Scientist: The target is a PAS domain-containing protein from Rhodospirillales: MFDVKQSASAFRDTIKSQPLARLYDYWVSKSRGGRLPSRAQIDPLDVPELLPIIFLVDVAWSRGEPDFRFRLVGSKITEIVGSDPTGRNFSSFYDDANLAPMTELYSRVARHGEPFVNNSSAPFSDKDFVKLARLLLPLSEDGEQVDMILGALVFENV
The starting nanobody, numbered sequentially, is: QVQLVESGGGLVQAGGSLRLSCAASGFTLSSAYTYWYRQAPGKEREWVAAISSGDGATRYADSVKGRFTISRDNAKNTVYLQMNSLKPEDTAVYYCNVLRVNLAPPMRLYWGQGTQVTVSA

Backbone model:
């Protein structure tokens, strides 16, 4: 299992977005004994300013394979996306081009229990690109198996 | 079905007071977190205040501490934002948002349609 405290500074330095760095630091602060935080340790009152860009994904394991379902999606995300994916699994939300890449990305986070951050560009309109910074933070109730992913998206040039 | 109804906005002179209400139906606000956000024209939506489920712990943005009070009336299933000593910079659309937690089915943020607060100099 990823040791949250011992690995924190190397990963932390890769985060360029201030709101993402704040969420990461919060997630690190909830680790006890180097273990992944549980959903219960995440208090929505601790980071209310981040709630519009936060999302939660449930991870359900069947025969060693994870399945992903949106549990919560912040209002800034639904505004930019144009719909609310809450309650939908990935196969019902993502189109054919995006389903496999997104499933692979979230599967790596779930299997390794390690945080992930990247910057990417996505078309927002025919002529515009929206820069998208994504942070994914694994959560585990039992400290062994990832059962939820806490994520955040930051949008630029909108 | 879940419904949030915001009310209490209006025009007020600087130094005045308003009380915003967020009334919920379809679930119990004491089992959910309730947030107030505001958005002025051309600005990002910003968090103002929050009240927790259960014990009713409260939090406030620095810009409103000491002037605004969030509270919940469980009997009326309504959350209030009491706004005192209002300033022109408090002018914004105020949104009530509710986060339901501790559920096995999908949790969801519920948003009201907002209520306008205008503070004249």
């Amino acid at each position: 299992m990823f040791d949250v405290k011992q690995s924190a500074s190397a990963f932390r330095d890769t985060i360029k977005s201030q709101p993402l760095a704040r969420l990461y630091d919060y997630w690190v602060s909830k680790s006890r004994g180097g273990r992944l935080p549980s959903r219960a340790q995440i208090d929505p009152l601790d980071v209310p300013e981040l709630l519009p860009i936060i999302f939660l994904v449930d991870v359900a394991w069947s025969r060693g394979e994870p399945d992903f379902r949106f549990r919560l999606v912040g209002s800034k995300i639904t505004e930019i996306v144009g719909s609310d994916p809450t309650g939908r699994n990935f196969s019902s939300f993502y189109d054919d081009a995006n389903l496999a890449p997104m499933t692979e990305l979230y599967s790596r986070v779930a299997r390794h229990g390690e945080p992930f951050v990247n910057n990417s560009s996505a078309p927002f309109s025919d002529k515009d690109f929206v820069k998208l910074a994504r942070l994914l933070l694994p959560l585990s109730e039992d400290g062994e198996q990832v059962d939820m992913i806490l994520g955040a998206l930051v949008f630029e040039n909108v | 079905q879940v419904q949030l109804v915001e009310s209490g906005g209006g025009l007020v002179q600087a130094g005045g007071s308003l009380r915003l209400s967020c009334a919920a139906s379809g679930f119990t606000l004491s089992s959910a977190y309730t947030y107030w956000y505001r958005q002025a024209p051309g600005k990002e939506r910003e968090w103002v205040a929050a009240i927790s489920s259960g014990d009713g712990a409260t939090r406030y943005a620095d810009s409103v501490k000491g002037r605004f009070t969030i509270s919940r009336d469980n009997a009326k299933n309504t959350v209030y934002l009491q706004m005192n000593s209002l300033k022109p910079e408090d002018t914004a659309v105020y949104y009530c948002n509710v986060l339901r937690v501790n559920l096995a089915p999908p949790m969801r943020l519920y948003w009201g349609q907002g209520t306008q607060v205008t503070v004249s100099a």

Colleague: All structures and outcomes here are computed predictions, with no experimental confirmation.

Scientist: The first design changes the binder's tyrosine 35 to asparagine in CDR1 and leucine 103 to tyrosine in CDR3. What happens?

Colleague: Tyr35 hydrogen-bonds to the target's Pro44 backbone and lies against Pro48 and Leu51, while Leu103 has no stable contact. Predicted affinity decreases sharply, and no reliable binding pose emerges. Losing the ring at 35 may be responsible, but the edits are not separated.

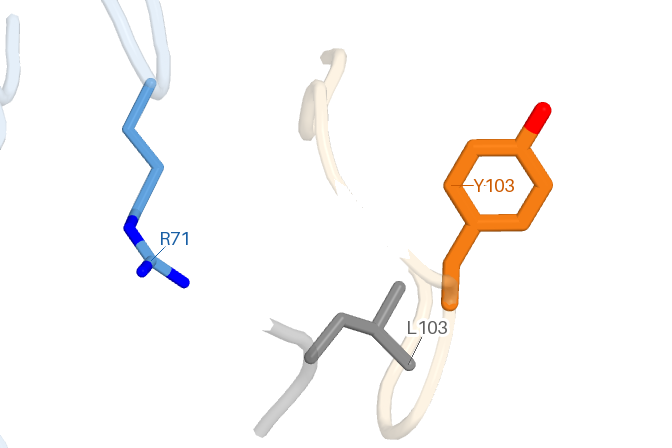
Leucine 103 to tyrosine near target Arg71, overlaid on the earlier pose, with the old side chain gray, the new orange and target residues blue. Each close-up shows one of several predicted models, with close polar atoms joined by dashes; the text goes by what most predictions agree on, which may be fewer bonds.

Scientist: What about arginine 59 to phenylalanine, in CDR2?

Colleague: Arg59 forms a salt bridge with the target's Asp46, and both touches Leu45 and hydrogen-bonds to its backbone. The result is a large predicted loss, with no dependable pose. Phenylalanine can supply neither polar interaction, which probably explains it.

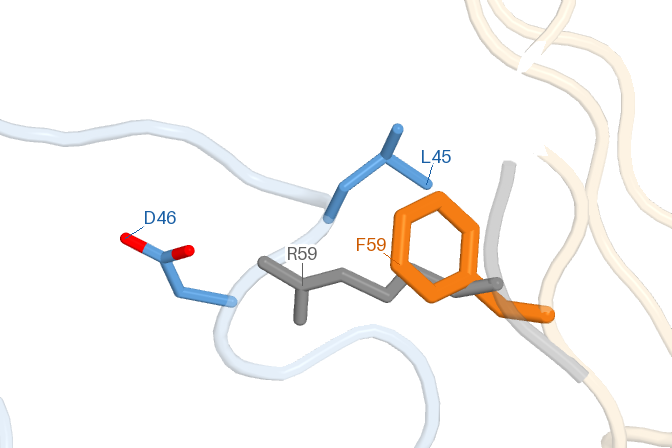
Arginine 59 to phenylalanine, with target Leu45 and Asp46.

Scientist: And leucine 99 to threonine with leucine 109 to phenylalanine, both in CDR3?

Colleague: Leu99 rests on the target's Pro44 and Leu72, and Leu109 on Leu51, Leu72 and Gly74. This design badly underperforms in silico and cannot be placed with confidence. Shrinking one side chain while enlarging the other may spoil the fit.

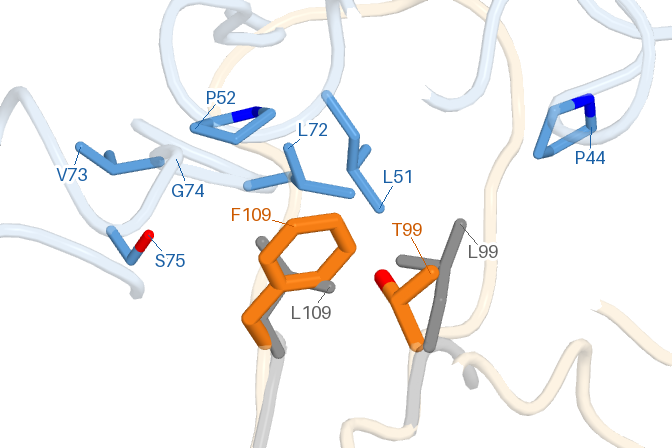
Leucine 99 to threonine and leucine 109 to phenylalanine, overlaid on the earlier pose near target Pro44, Leu51 and Leu72.

Scientist: Suppose we change tyrosine 33 to histidine in CDR1 and arginine 108 to asparagine in CDR3?

Colleague: Tyr33 hydrogen-bonds to the target's Asp43 and covers Pro44 and Leu45. Arg108 pairs with its Asp84 and touches Thr86. The design is far inferior by the score. Its pose is too uncertain to blame either edit.

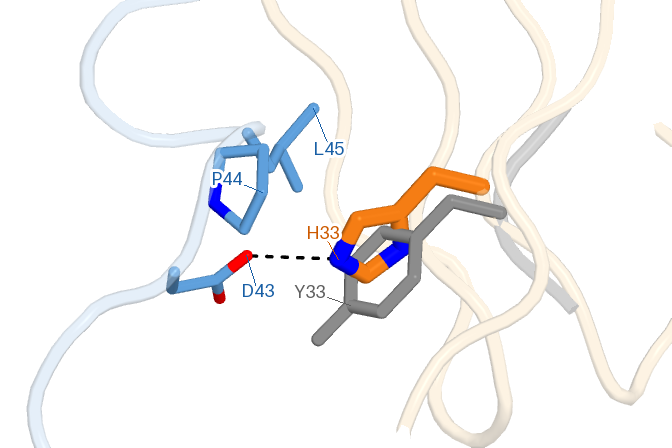
Tyrosine 33 to histidine, with target Asp43, Pro44 and Leu45.

Scientist: How about tyrosine 33 to glutamine with alanine 104 to lysine?

Colleague: Tyr33 has those same contacts, and Ala104 in CDR3 has no lasting one. This is expected to be a much stronger binder and becomes the parent sequence, the base for further edits. Gln33 keeps target Asp43 and Leu45, while Lys104 finds no steady partner. The binder's Tyr35 shifts its backbone hydrogen bond from target Pro44 to Leu45. A slimmer residue at 33 may let the surfaces settle together, though either edit could contribute.

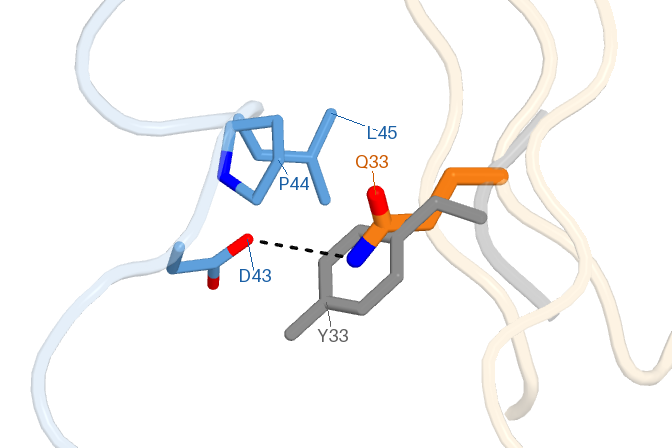
Tyrosine 33 to glutamine, with target Asp43, Pro44 and Leu45.

Scientist: What does arginine 108 to tyrosine do?

Colleague: Arg108 holds the salt bridge to target Asp84 and leans on Thr86. Predicted affinity increases, so the edit joins the parent sequence. Tyr108 keeps only Thr86, but the binder's Pro106 now meets target Thr86 and Gly87, and its Met107 reaches Arg39. Improved loop packing seems to outweigh the lost charge pair.

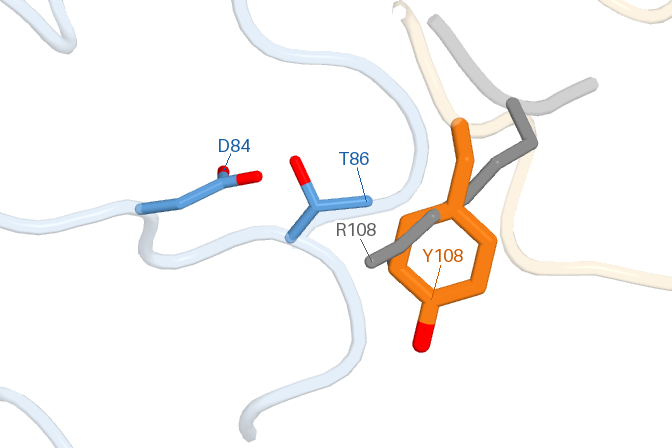
Arginine 108 to tyrosine, with target Asp84 and Thr86.

Scientist: And tyrosine 35 to methionine?

Colleague: Tyr35 now contacts the target's Pro44, Leu45, Pro48 and Leu51, and hydrogen-bonds to the Leu45 backbone. The design is expected to be a much weaker binder. Methionine retains the two leucines but loses both prolines and the hydrogen bond, suggesting that hydrophobicity alone cannot replace the ring and hydroxyl.

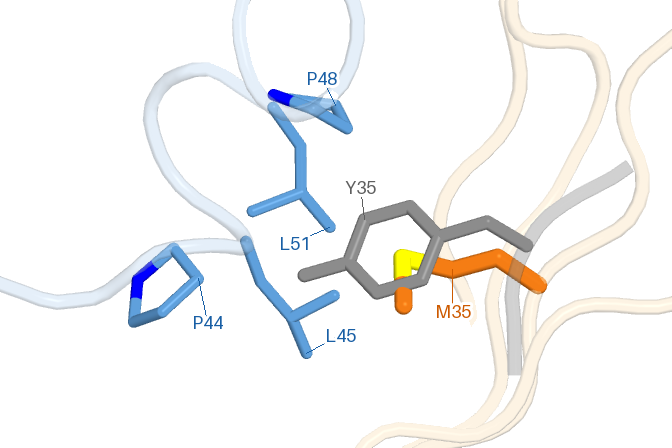
Tyrosine 35 to methionine, with target Pro44, Leu45, Pro48 and Leu51.

Scientist: What of leucine 99 to phenylalanine with proline 105 to threonine, in CDR3?

Colleague: Leu99 sits against target Pro44, and Pro105 against Arg71. Together the edits bring a large predicted loss. Phe99 adds target Leu72, but Thr105 only grazes Arg71, and the binder's Pro106 slips away from Arg71 and Thr86. The bulkier ring may displace the loop.

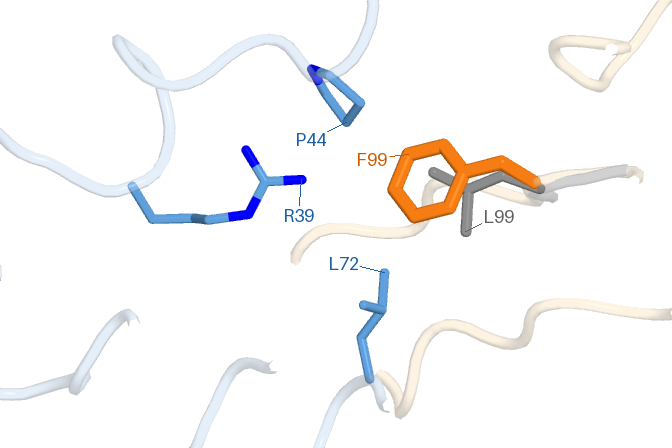
Leucine 99 to phenylalanine, with target Arg39, Pro44 and Leu72.

Scientist: How does proline 105 to glycine fare with leucine 109 to glutamine?

Colleague: Pro105 touches target Arg71, and Leu109 lies on Leu51, Gly74 and Ser75. This design outperforms the parent sequence in silico and replaces it. Gly105 hardly meets Arg71, but Gln109 hydrogen-bonds to the target's Val73 backbone. The binder's Asn102 gains a backbone hydrogen bond to target Arg39, and its Leu103 settles on Arg39 and Ala40. Glycine may free the loop while glutamine anchors it, though their shares are unknown.

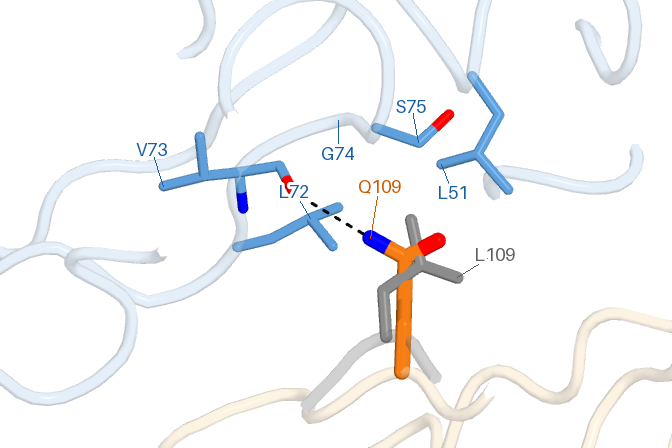
Leucine 109 to glutamine, with target Leu51, Val73, Gly74 and Ser75.

Scientist: What about isoleucine 51 to tryptophan in CDR2 and proline 106 to histidine in CDR3?

Colleague: Ile51 just brushes target Leu45, and Pro106 lightly touches Arg71, Thr86 and Gly87. Predicted affinity decreases steeply. Trp51 has no consistent contact. His106 presses on Thr86 and Gly87, but binder residues 102 and 103 lose their hold on target Arg39, so the loop may be pulled out of position.

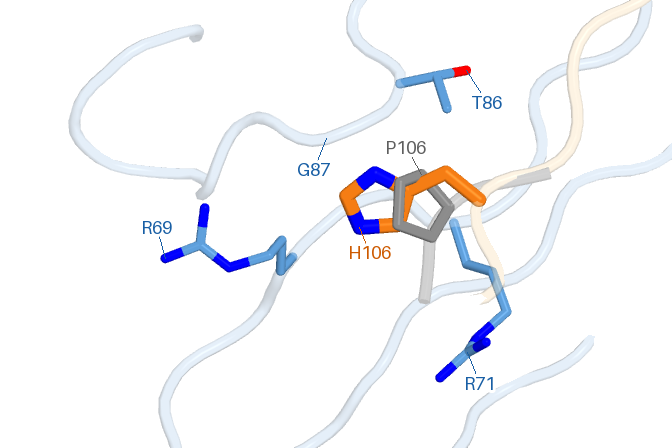
Proline 106 to histidine, with target Arg71, Thr86 and Gly87.

Scientist: And leucine 99 to valine with glutamine 109 to valine?

Colleague: Leu99 now spans target Pro44 and Leu51, and Gln109 bonds to the Val73 backbone. The pair is inferior by the score. Val99 keeps only Leu51, and Val109 merely skims Leu72 and Val73. Valine is probably too short, and its side chain cannot hydrogen-bond.

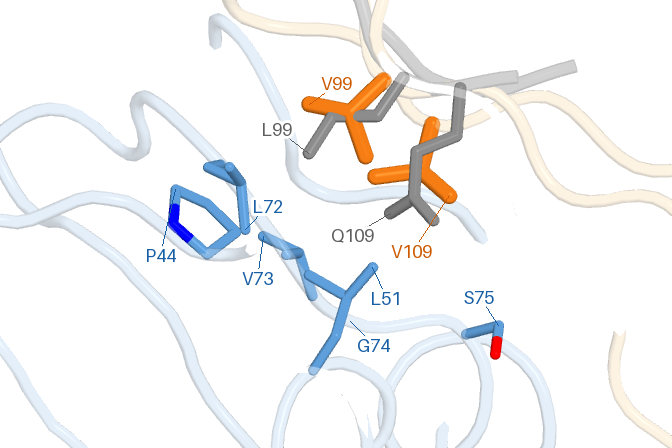
Leucine 99 to valine and glutamine 109 to valine, with target Pro44, Leu51 and Val73.

Scientist: What does leucine 103 to proline do?

Colleague: Leu103 lies against target Arg39 and Ala40, and its backbone hydrogen-bonds to Arg71. Predicted affinity is essentially unchanged, so the parent sequence stays. Pro103 loses the packing but keeps the bond, and the binder's Asn102 switches from target Arg39 to Arg71. The backbone seems to matter more than the side chain here.

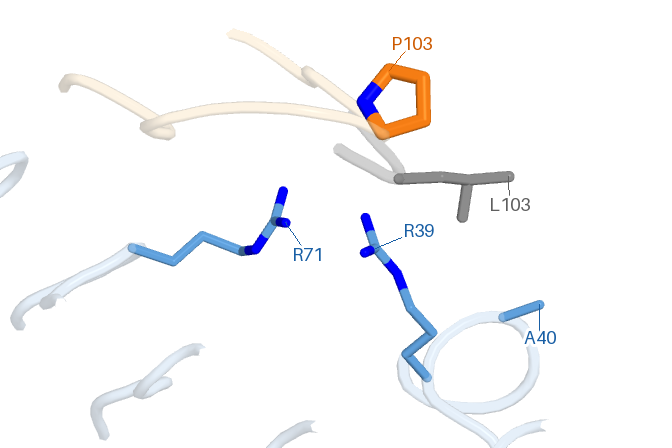
Leucine 103 to proline, with target Arg39, Ala40 and Arg71.

Scientist: Suppose we change glutamine 33 to tyrosine and lysine 104 to methionine?

Colleague: Gln33 hydrogen-bonds to target Asp43 and touches Leu45, while Lys104 only grazes Arg71. The design underperforms heavily in silico. Tyr33 keeps both contacts and adds Pro44, and Met104 stays marginal. CDR3 loses its contacts at 102 and 103 with target Arg39 and Ala40, perhaps because the ring shifts the binder.

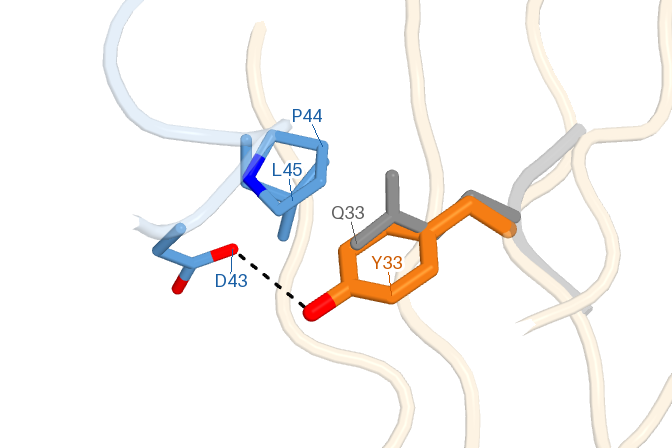
Glutamine 33 to tyrosine, with target Asp43, Pro44 and Leu45.

Scientist: And glutamine 33 to lysine alone?

Colleague: That replaces the same neutral partner of target Asp43 and Leu45. The predicted loss is large. Lys33 forms a salt bridge with Asp43 but leaves Leu45, and binder residues 102 and 103 again release target Arg39 and Ala40. Matching the charge apparently cannot make up for a poorer fit.

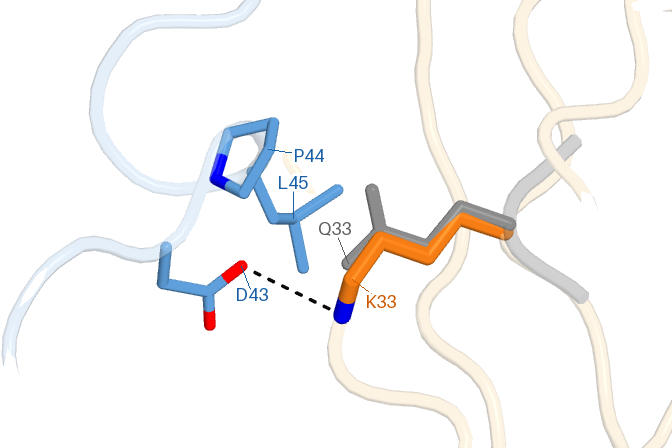
Glutamine 33 to lysine, with target Asp43, Pro44 and Leu45.

Scientist: How about isoleucine 51 to tryptophan with lysine 104 to glutamate?

Colleague: Both old residues are peripheral, with Ile51 near target Leu45 and Lys104 near Arg71. This is expected to be a weaker binder. The replacements touch just as lightly, so the contacts do not explain the drop.

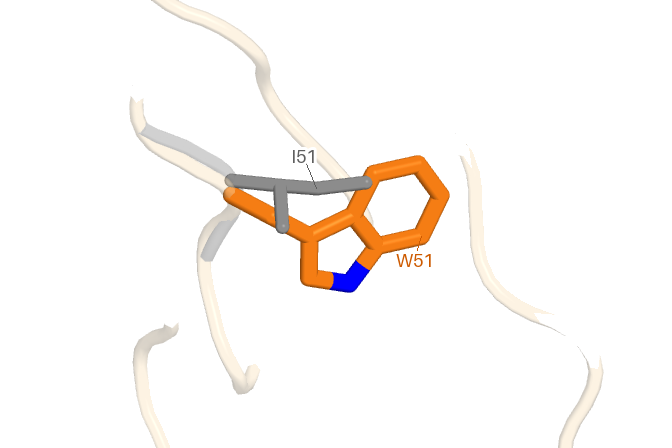
Isoleucine 51 to tryptophan, with no target residue close enough to draw.

Scientist: What about glutamine 33 to tyrosine with alanine 57 to serine, in CDR2?

Colleague: Gln33 engages target Asp43 and Leu45, and Ala57 scarcely reaches Leu45. Predicted affinity decreases. Ser57 remains marginal, and Tyr33 spreads over Asp43, Pro44 and Leu45, while CDR3 again loses those Arg39 and Ala40 contacts. With Lys104 retained, this points toward glutamine being preferable, though serine could contribute.

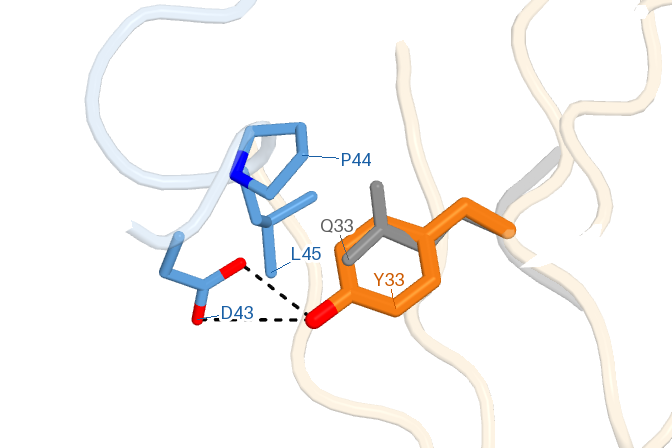
Glutamine 33 to tyrosine, with target Asp43, Pro44 and Leu45.

Scientist: And asparagine 102 to glutamine with leucine 103 to threonine?

Colleague: In CDR3, Asn102's backbone bonds to target Arg39, while Leu103 touches Arg39 and Ala40 and bonds to Arg71. The design is about level by the score and is not carried forward. Both new residues hydrogen-bond to Arg71 through their backbones, which may offset the lost contacts.

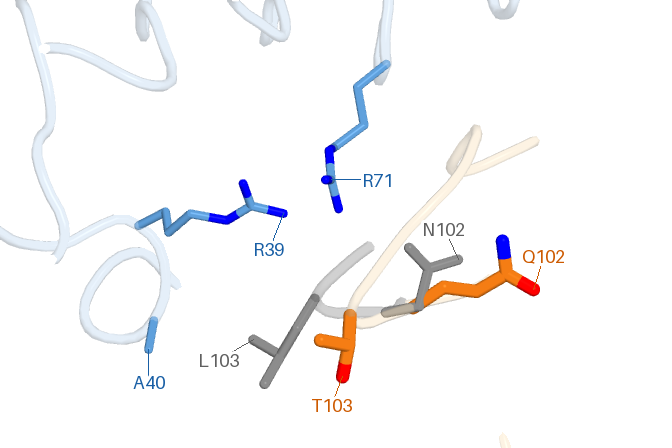
Asparagine 102 to glutamine and leucine 103 to threonine, with target Arg39, Ala40 and Arg71.

Scientist: What happens with serine 52 to leucine and arginine 59 to histidine, in CDR2?

Colleague: Ser52 brushes target Leu45, while Arg59 rests on it and pairs with Asp46. A large predicted loss follows, with no trustworthy pose. Shorter, mostly neutral histidine probably cannot keep the salt bridge, though Leu52 may also crowd the surface.

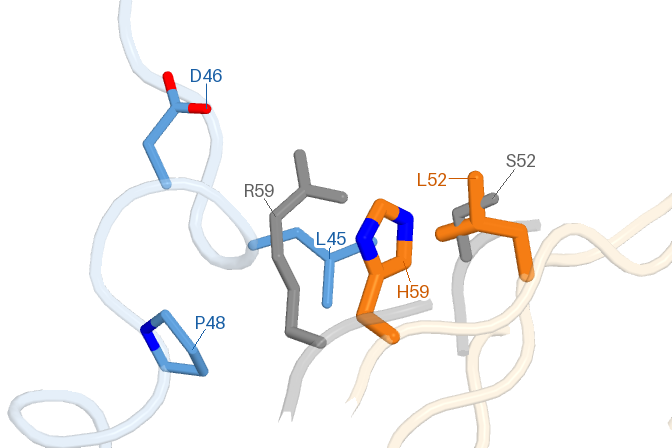
Serine 52 to leucine and arginine 59 to histidine, with target Leu45, Asp46 and Pro48.

Scientist: Which design is best overall?

Colleague: It carries tyrosine 33 to glutamine, alanine 104 to lysine, proline 105 to glycine, arginine 108 to tyrosine and leucine 109 to glutamine. It is expected to be a much stronger binder than the start, with a confidently modelled interface.
Its sequence is: QVQLVESGGGLVQAGGSLRLSCAASGFTLSSAQTYWYRQAPGKEREWVAAISSGDGATRYADSVKGRFTISRDNAKNTVYLQMNSLKPEDTAVYYCNVLRVNLKGPMYQYWGQGTQVTVSA

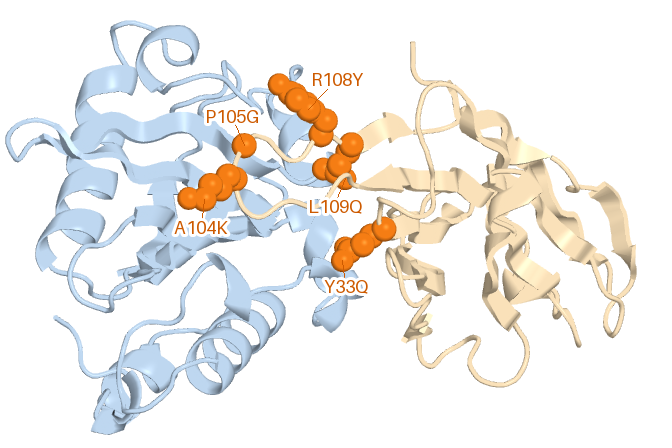
The final complex, with the target pale blue, the binder pale orange and the changed side chains as orange spheres.

Scientist: So what does this target want from a binder?

Colleague: Along the target's stretch from Asp43 to Leu51, the predictions favor neutral, polar Gln33, aromatic Tyr35, positively charged Arg59 facing Asp46, and medium-sized, hydrophobic Leu99. In CDR3, they favor backbone hydrogen bonds to target Arg71 from 103 and 107, Tyr108 against Thr86, and flexible Gly105 together with Gln109, which bonds to Val73. The side chains at 102 and 103 tolerate some change. The predictions argue against replacing Tyr35 or Arg59 and against lysine at 33. Less certainly, since those edits come in pairs, they disfavor rings at 33, resizing Leu99, and added bulk at 51 or 106.